Student: The target is an excinuclease ATPase subunit from Campylobacterales: MKKLVLAIFIAFGFTNLSAKDKILYLPISDVLNSKEAKEALDPNIKLSFGSGTKANIIAKNLQANKKTNSVNKSDEEACKWVLLSALKTFQDRAVKEGGTKVVNLTGYFKKQPYDSKDKFQCAVGSIMAGVTLRGDIAK

The starting design is a 90-residue minibinder: DYATFEADQELFADFNEEIVDLVRKIVEEGIFDEDVRYQVEEKISDIKNFMKVLKEGAEKATGERKEFYWEQYDILDGALKFFQEALKNN

Predicted structure:
């Protein structure tokens, strides 16, 4: 039952519509410098976007795939919150691993790499917004 | 508008794929460790939140958008029931 019910479930939801995604490319600094970031993020865990950061990596290739409600919000507001959610997930993981940094933060929406030091991708629909990040925990 | 509807479709497809991967790990691989439990609890919370906005959106929408929102609501309801049962049995 569980496997068969899920298989029917998968087959129904399998089709992708890809050509017209609304992807925003937003400044990371606008989010990190916001009042909301100051309140939500741990100031003791450093965040570094972009590949190629040399650090003492203690956990590698972690992923946060976050979605949030975009109803009654501007696109920028929804994207700010969902980025903060993803970053907090990495920070919480850093604490659990005994690290002090999250490095090599890069986008990975729909398994497509996006490597930027100054922008992040946010997919925005009428009821959902999403950010997918990969990153590493370091000391 | 139509771009945001297509973005919703893509985002929910991605969300559903994550649900499927987690269910496959539980059912096919037989894994229900602490990490899987955490993921199940997180998905339950997310699913409940999205079912609420899907229902509200479906009640206001028309045509293809309304059909999609109700279909997606039903998919998430099934997933919710599965994950809730998995927590009870483990």
């Amino acid at each position: 039952m569980k496997k068969l019910v899920l298989a029917i479930f998968i087959a129904f939801g399998f089709t992708n519509l890809s050509a017209k995604d609304k992807i925003l490319y937003l400044p990371i600094s606008d989010v990190l410098n916001s009042k909301e970031a100051k309140e939500a993020l741990d100031p003791n865990i450093k965040l570094s976007f972009g590949s190629g950061t040399k650090a003492n990596i203690i956990a590698k290739n972690l992923q946060a795939n976050k979605k949030t409600n975009s109803v009654n919000k501007s696109d920028e507001e929804a994207c700010k919150w969902v980025l903060l959610s993803a970053l907090k997930t990495f920070q919480d993981r850093a604490v659990k691993e005994g690290g002090t940094k999250v490095v090599n933060l890069t986008g990975y929406f729909k398994k497509q790499p996006y490597d930027s030091k100054d922008k992040f991708q946010c997919a925005v629909g009428s009821i959902m917004a999403g950010v997918t990040l990969r990153g590493d925990i370091a000391k | 508008d139509y771009a945001t509807f297509e973005a919703d479709q893509e985002l929910f497809a991605d969300f559903n794929e994550e649900i499927v991967d987690l269910v496959r790990k539980i059912v096919e691989e037989g894994i229900f460790d602490e990490d899987v439990r955490y993921q199940v609890e997180e998905k339950i919370s997310d699913i409940k939140n999205f079912m609420k906005v899907l229902k509200e959106g479906a009640e206001k929408a028309t045509g293809e958008r309304k059909e999609f929102y109700w279909e997606q609501y039903d998919i998430l309801d099934g997933a919710l029931k599965f994950f809730q049962e998995a927590l009870k049995n483990n």

How does it sit on the target?

Tutor: Every structure and binding outcome here is a prediction, untested by experiment. Helix 1 of the binder does most of the work. Its D8 hydrogen-bonds to the backbone of the target's S126–M128 loop, L11 nestles against a hydrophobic patch around target F109, and D14 meets target N65 and K67. Helix 2 adds F50 and V53, while helix 3 reaches that same loop with R65 and Y69. Each candidate is compared with the parent sequence, meaning the best design so far.

Student: What happens with the binder swaps A7I and E28D?

Tutor: Predicted binding is essentially unchanged, so neither is kept. In helix 1, A7 only grazes target K22, V124 and G125, whereas isoleucine rests against them and A123. Position 28 has no lasting contact either way. The pose shifts, gaining some polar contacts and losing others, which may offset the added packing.

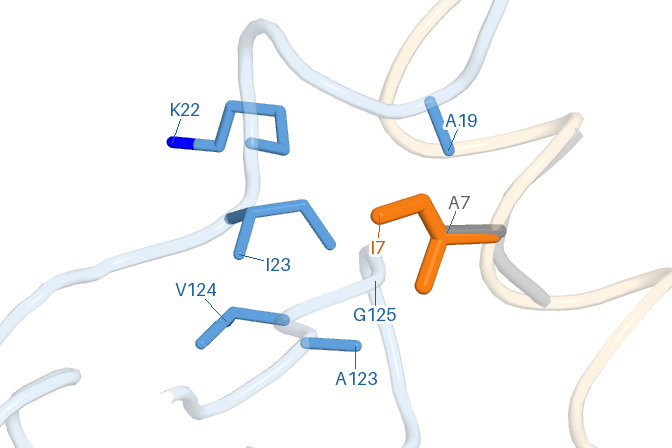
A7I near target K22 and A123–G125, with the old side chain gray, the new one orange and target residues blue. Throughout, dashed lines are the polar contacts of just the one model drawn; the text follows the consensus of the predictions, so the two can differ.

Student: And D14R?

Tutor: Predicted binding is greatly reduced. Binder D14 forms a hydrogen bond with target N65 and a salt bridge with K67; with arginine, the binder cannot be placed reliably. A long, positive side chain probably suits this lysine-rich area poorly.

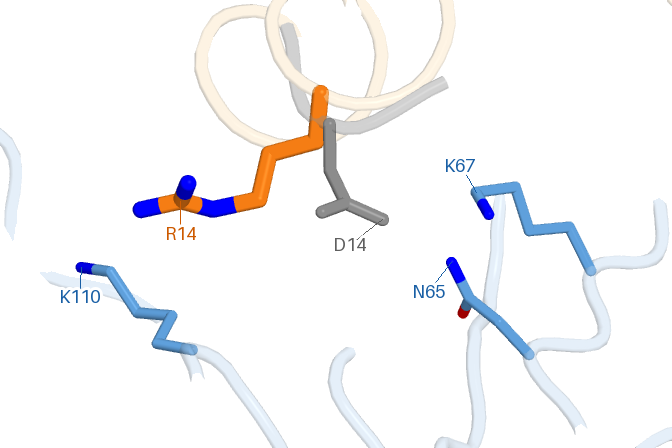
D14R beside target N65, K67 and K110.

Student: What about R24M, further along helix 1?

Tutor: It leaves predicted binding about the same. Neither arginine nor methionine keeps in contact with the target, so there is no evident interaction to lose or gain.

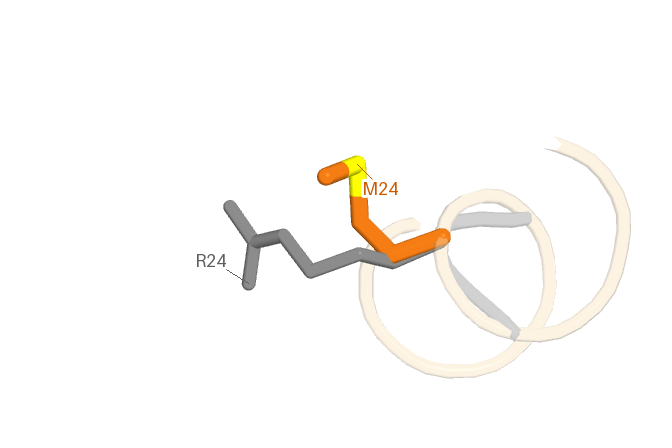
R24M, with no target residue near enough to be drawn.

Student: And R24P at the same position?

Tutor: Again, predicted binding is effectively unchanged, and the parent sequence stays. Proline makes no consistent contact either, though the pose moves and binder D35 gains a salt bridge to target K96. Proline usually strains a helix, but no net cost appears here.

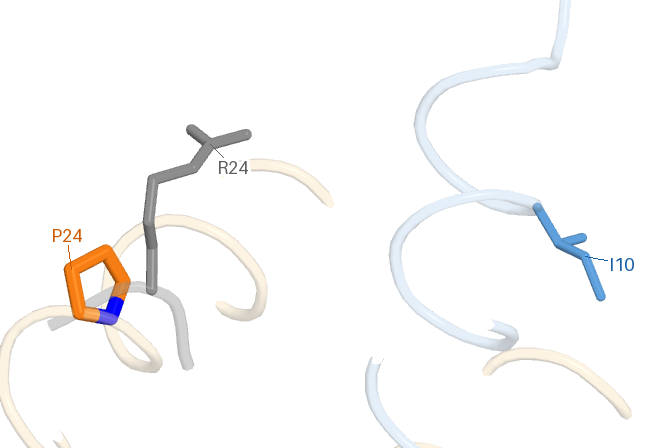
R24P with target I10.

Student: What do D8L and N89D do together?

Tutor: The pair leaves predicted binding greatly reduced. In helix 1, D8 hydrogen-bonds to the backbone of target S126, I127 and M128, whereas N89, at the end of helix 3, has no regular contact with the target. With both swaps, the binder finds no convincing position. Leucine's side chain cannot make those bonds, so D8L is the likelier cause, though this candidate does not separate the two.

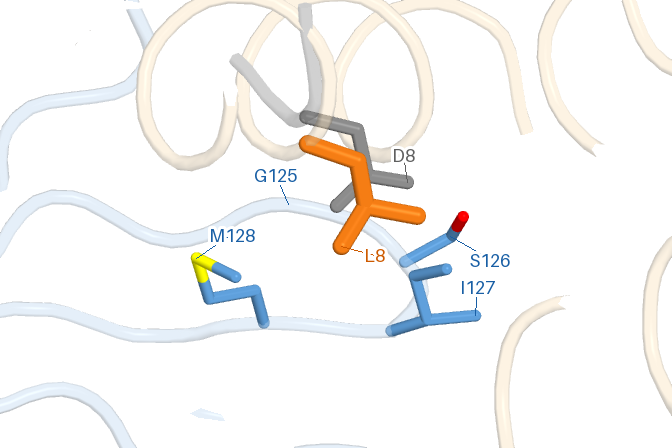
D8L, laid onto the earlier pose, beside target G125, S126, I127 and M128.

Student: How does V53I fare?

Tutor: Predicted binding is greatly improved, and this candidate becomes the parent sequence. In helix 2, valine touches target V71, while isoleucine lies against T68, N69, I127 and M128. One more carbon plausibly helps it fill the space between that strand and loop. The whole binder shifts too: its L11 gains target K67 and G130, and its D14 loses the K67 salt bridge but bonds to the backbone of target K110.

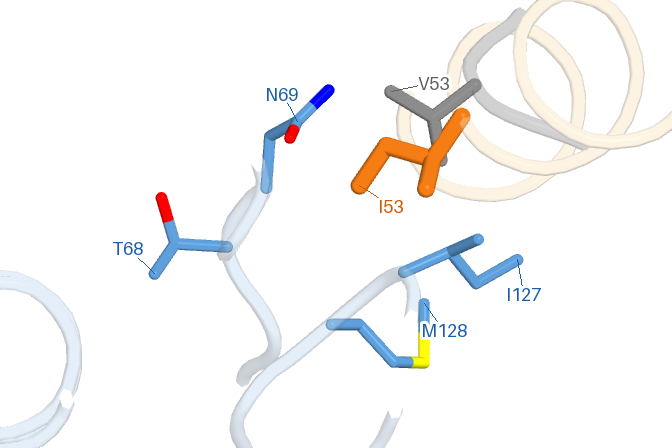
V53I among target T68, N69, I127 and M128.

Student: With I53 in place, what does D14K do?

Tutor: It sharply reduces predicted binding. Binder D14 now hydrogen-bonds to target N65, T132 and the K110 backbone, and the lysine version has no dependable pose. Lysine's charged end cannot accept hydrogen bonds as a carboxylate does, and nearby target lysines may repel it.

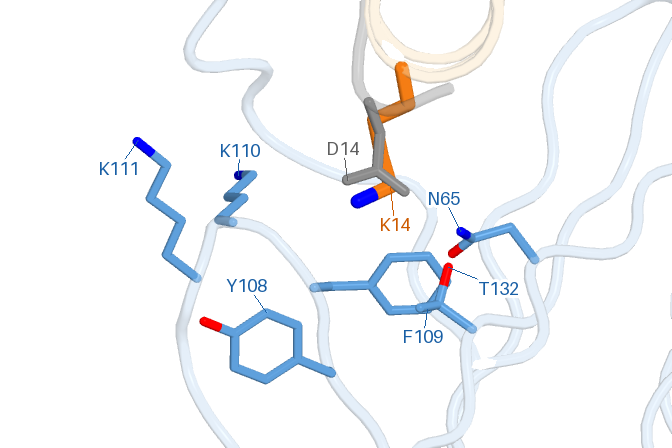
D14K near target N65, K110, K111 and T132.

Student: What comes of T4A?

Tutor: Predicted binding is improved, and the swap is carried forward. Near the start of helix 1, both residues sit against target G125 and S126 and make a backbone-to-backbone hydrogen bond with S126. The contacts therefore don't explain the gain, although alanine's greater liking for helices might contribute.

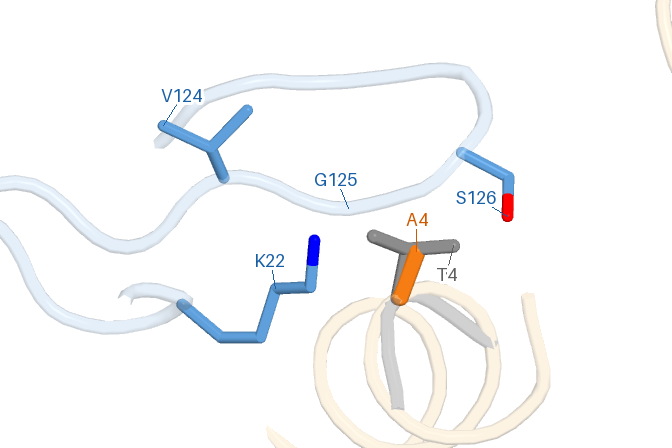
T4A beside target G125 and S126.

Student: And D8G, one turn along?

Tutor: Here predicted binding is heavily reduced. Binder D8 hydrogen-bonds to the backbone of target S126 and I127, and with glycine no trustworthy pose emerges. Glycine has no side chain to hold that loop and may also loosen the helix.

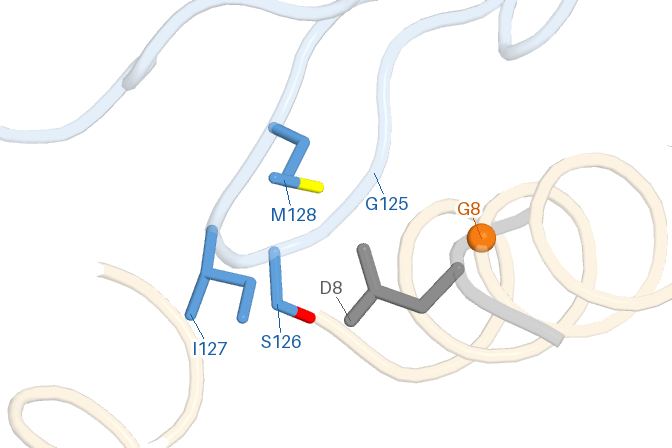
D8G, laid onto the earlier pose, at the target's G125–M128 segment.

Student: What does Y2E change?

Tutor: Predicted binding stays much as it is, and so does the parent sequence. At this tip of helix 1, neither the aromatic ring nor the acid engages the target steadily.

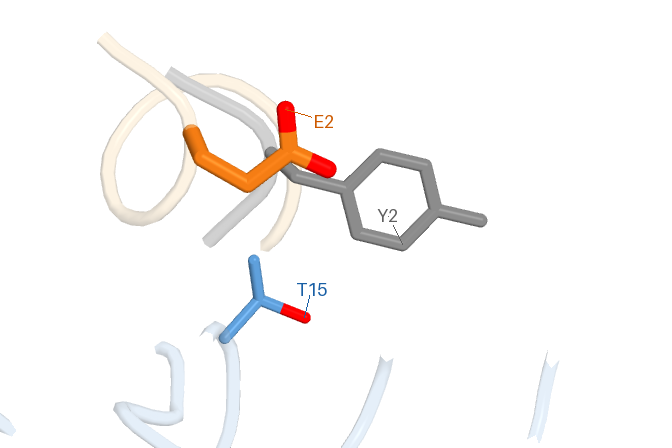
Y2E with target T15.

Student: How about D8S?

Tutor: That candidate's predicted binding is strongly reduced. Serine keeps the hydrogen bond to the backbone of target S126, but loses the one to I127 and aspartate's packing on G125 and S126. Binder A3 and A4 lose some packing as well. A short hydroxyl apparently cannot replace a carboxylate that spans neighboring backbone groups.

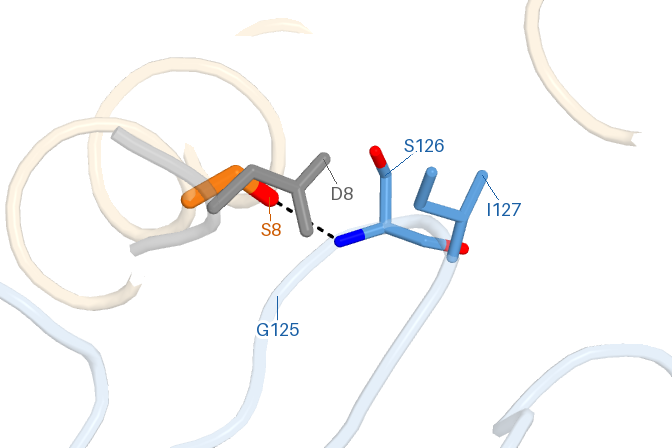
D8S beside target G125, S126 and I127.

Student: What if F50R and I53R come together?

Tutor: Predicted binding is reduced by a wide margin. In helix 2, F50 lies along target K66 and K67, and I53 fits between target T68, N69, I127 and M128. With the arginines, the binder's placement becomes uncertain. Positive charges likely fit badly beside lysines and hydrophobic side chains, but the two swaps' effects cannot be separated.

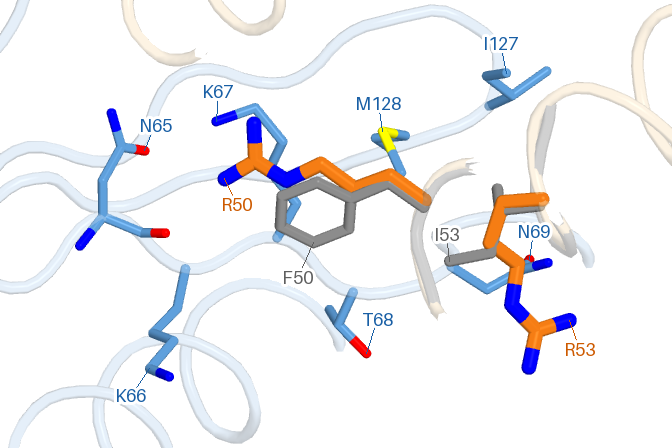
F50R and I53R, laid onto the earlier pose, near target N65–N69, I127 and M128.

Student: And D1V, at the binder's N-terminus?

Tutor: The swap greatly reduces predicted binding. Aspartate forms a salt bridge with target K22, whereas valine merely brushes target S126. That charge pair may help tether the start of helix 1.

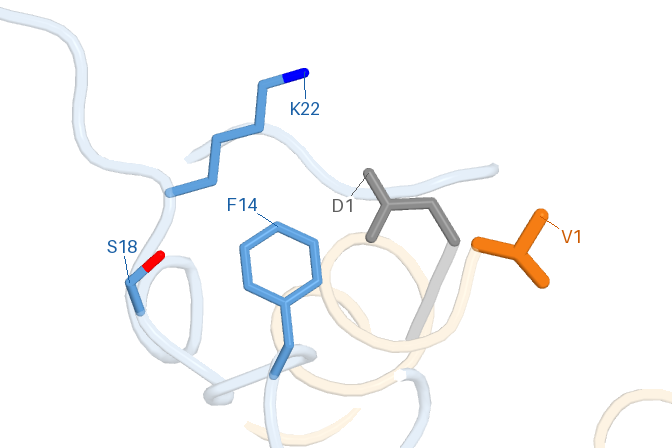
D1V near target F14, S18 and K22.

Student: What happens with A7M plus E18D?

Tutor: Predicted binding is improved, and both enter the parent sequence. Binder A7 touches only target K22; methionine also reaches A19, I23, F109, A123, V124 and G125. Further down helix 1, D18 keeps glutamate's hydrogen bonds to target Q63 and N65 but loses its packing there. A flexible hydrophobic chain filling the patch is an appealing explanation, though no candidate isolates either swap.

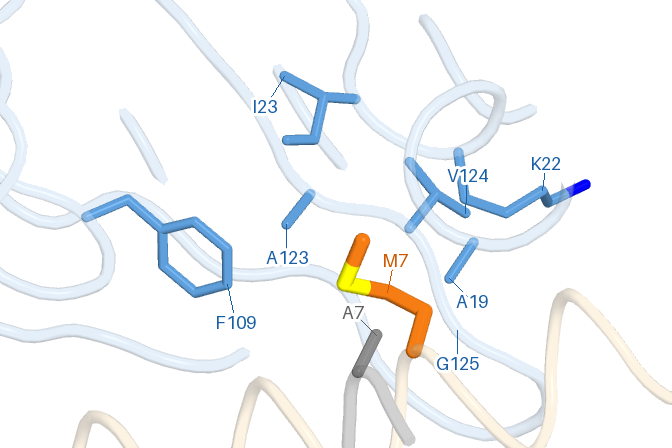
A7M among target A19, K22, I23, F109 and A123–G125.

Student: What does D14P do in this setting?

Tutor: Predicted binding is much reduced. Proline still touches target K110, but aspartate's hydrogen bonds to N65, T132 and the K110 backbone disappear. Binder D18 also loses its bond to target N65. The missing polar network is a likely cause, perhaps compounded by helix strain.

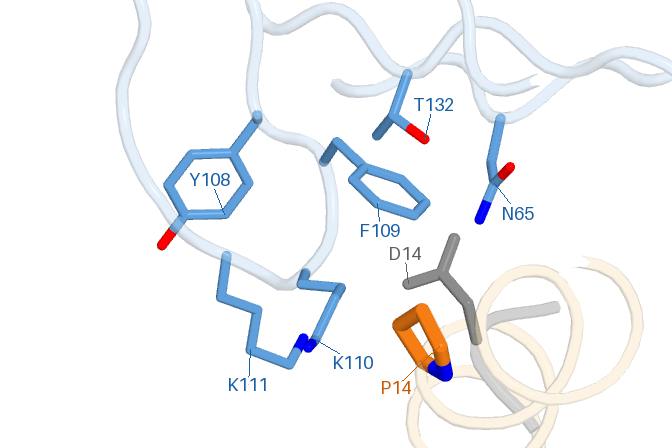
D14P near target N65, K110 and T132.

Student: And E6P with F12D?

Tutor: Together they reduce predicted binding severely, leaving no credible pose. Binder E6 hydrogen-bonds to target N16 and S18, while binder F12 has no persistent contact in this parent sequence. Proline removes the bonding group and may distort helix 1, and aspartate puts charge where a hydrophobic ring sits. Either could be responsible.

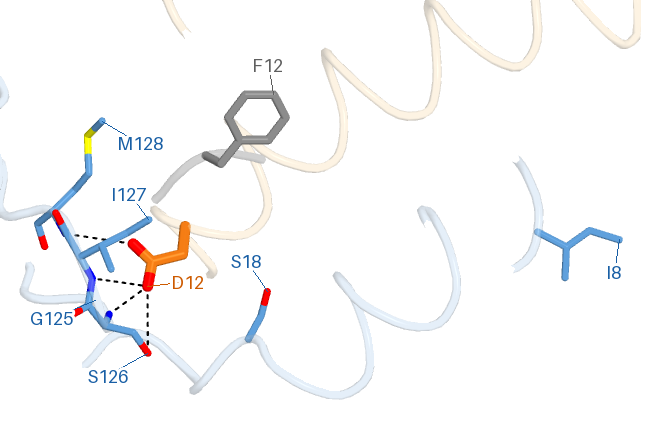
F12D with target I8, S18 and G125–M128.

Student: How do F12Y and D46H fare?

Tutor: Predicted binding is again greatly reduced. Position 12 has no stable contact with either ring. In helix 2, histidine gives up aspartate's salt bridge to target K66, although it touches K66 and K67 and bonds to the K67 backbone. The lost charge pair may outweigh those additions, but the tyrosine cannot be ruled out.

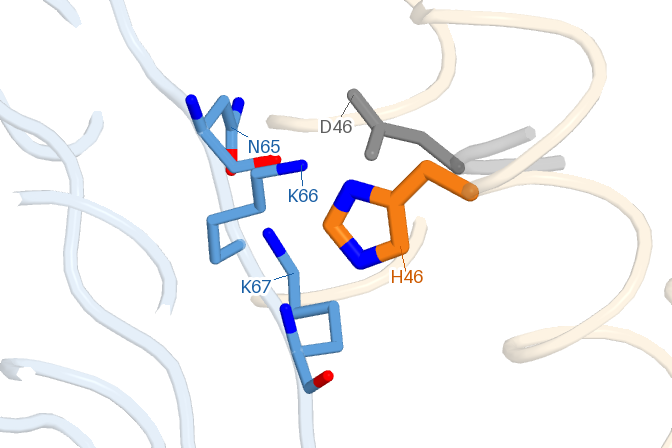
D46H beside target N65, K66 and K67.

Student: What about D14Y?

Tutor: It leaves predicted binding steeply reduced. Tyrosine lies against target N65, F109, K110 and T132 and bonds to the Y108 backbone, yet loses the hydrogen bonds aspartate makes. Taken with arginine, lysine and proline, this suggests that the site favors a compact, negatively charged acceptor.

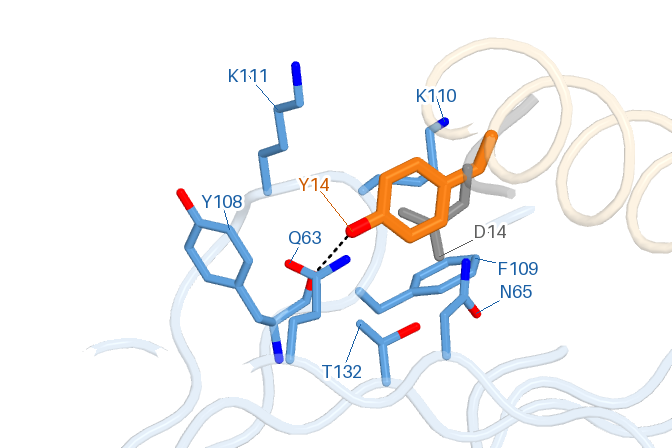
D14Y among target N65, Y108, F109, K110 and T132.

Student: And E42F?

Tutor: Predicted binding is reduced, so the swap is left out. This helix 2 glutamate hardly reaches target T89, while phenylalanine settles against it. The contacts don't account for the drop; possibly an acid suits the neighborhood of target K66 better.

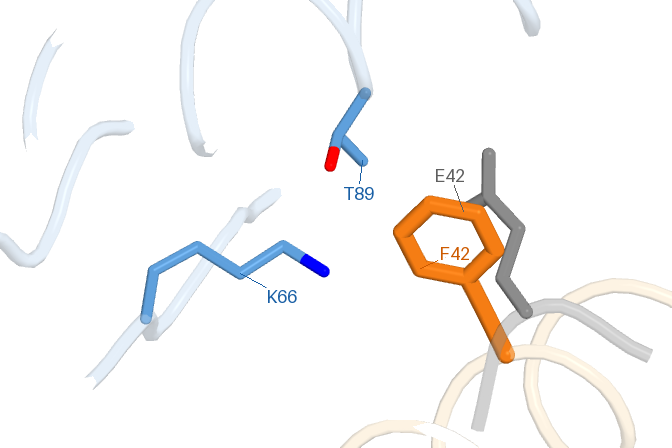
E42F near target K66 and T89.

Student: Which design ranks highest overall?

Tutor: The one carrying T4A, A7M, E18D and V53I, with predicted binding greatly improved over the start: DYAAFEMDQELFADFNEDIVDLVRKIVEEGIFDEDVRYQVEEKISDIKNFMKILKEGAEKATGERKEFYWEQYDILDGALKFFQEALKNN

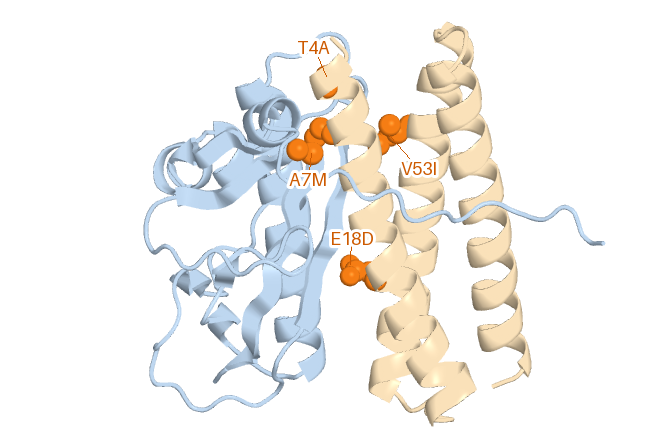
The final complex, with the target pale blue, the binder pale orange and side chains that differ from the start as orange spheres.

Student: So what does this target want from a binder?

Tutor: The predictions favor two aspartates on helix 1: D8 for the backbone of the target's S126 loop, and D14 for target N65, T132 and the K110 backbone. Near them they favor hydrophobic side chains against the target's F109 and A123 patch, here L11 and M7, although L11 is never varied and M7 shares its gain with D18. Alanine does better than threonine at binder position 4.

On helix 2, they favor isoleucine at 53, between target T68 and I127, with the hydrophobic F50 alongside. Acids near target lysines seem worth keeping at binder positions 1 and 42, and probably 46, while positions 2 and 24 tolerate the swaps tried. The predictions argue against replacing D8 or D14, putting arginines at 50 and 53 together, or giving up a well-placed acid just for extra packing.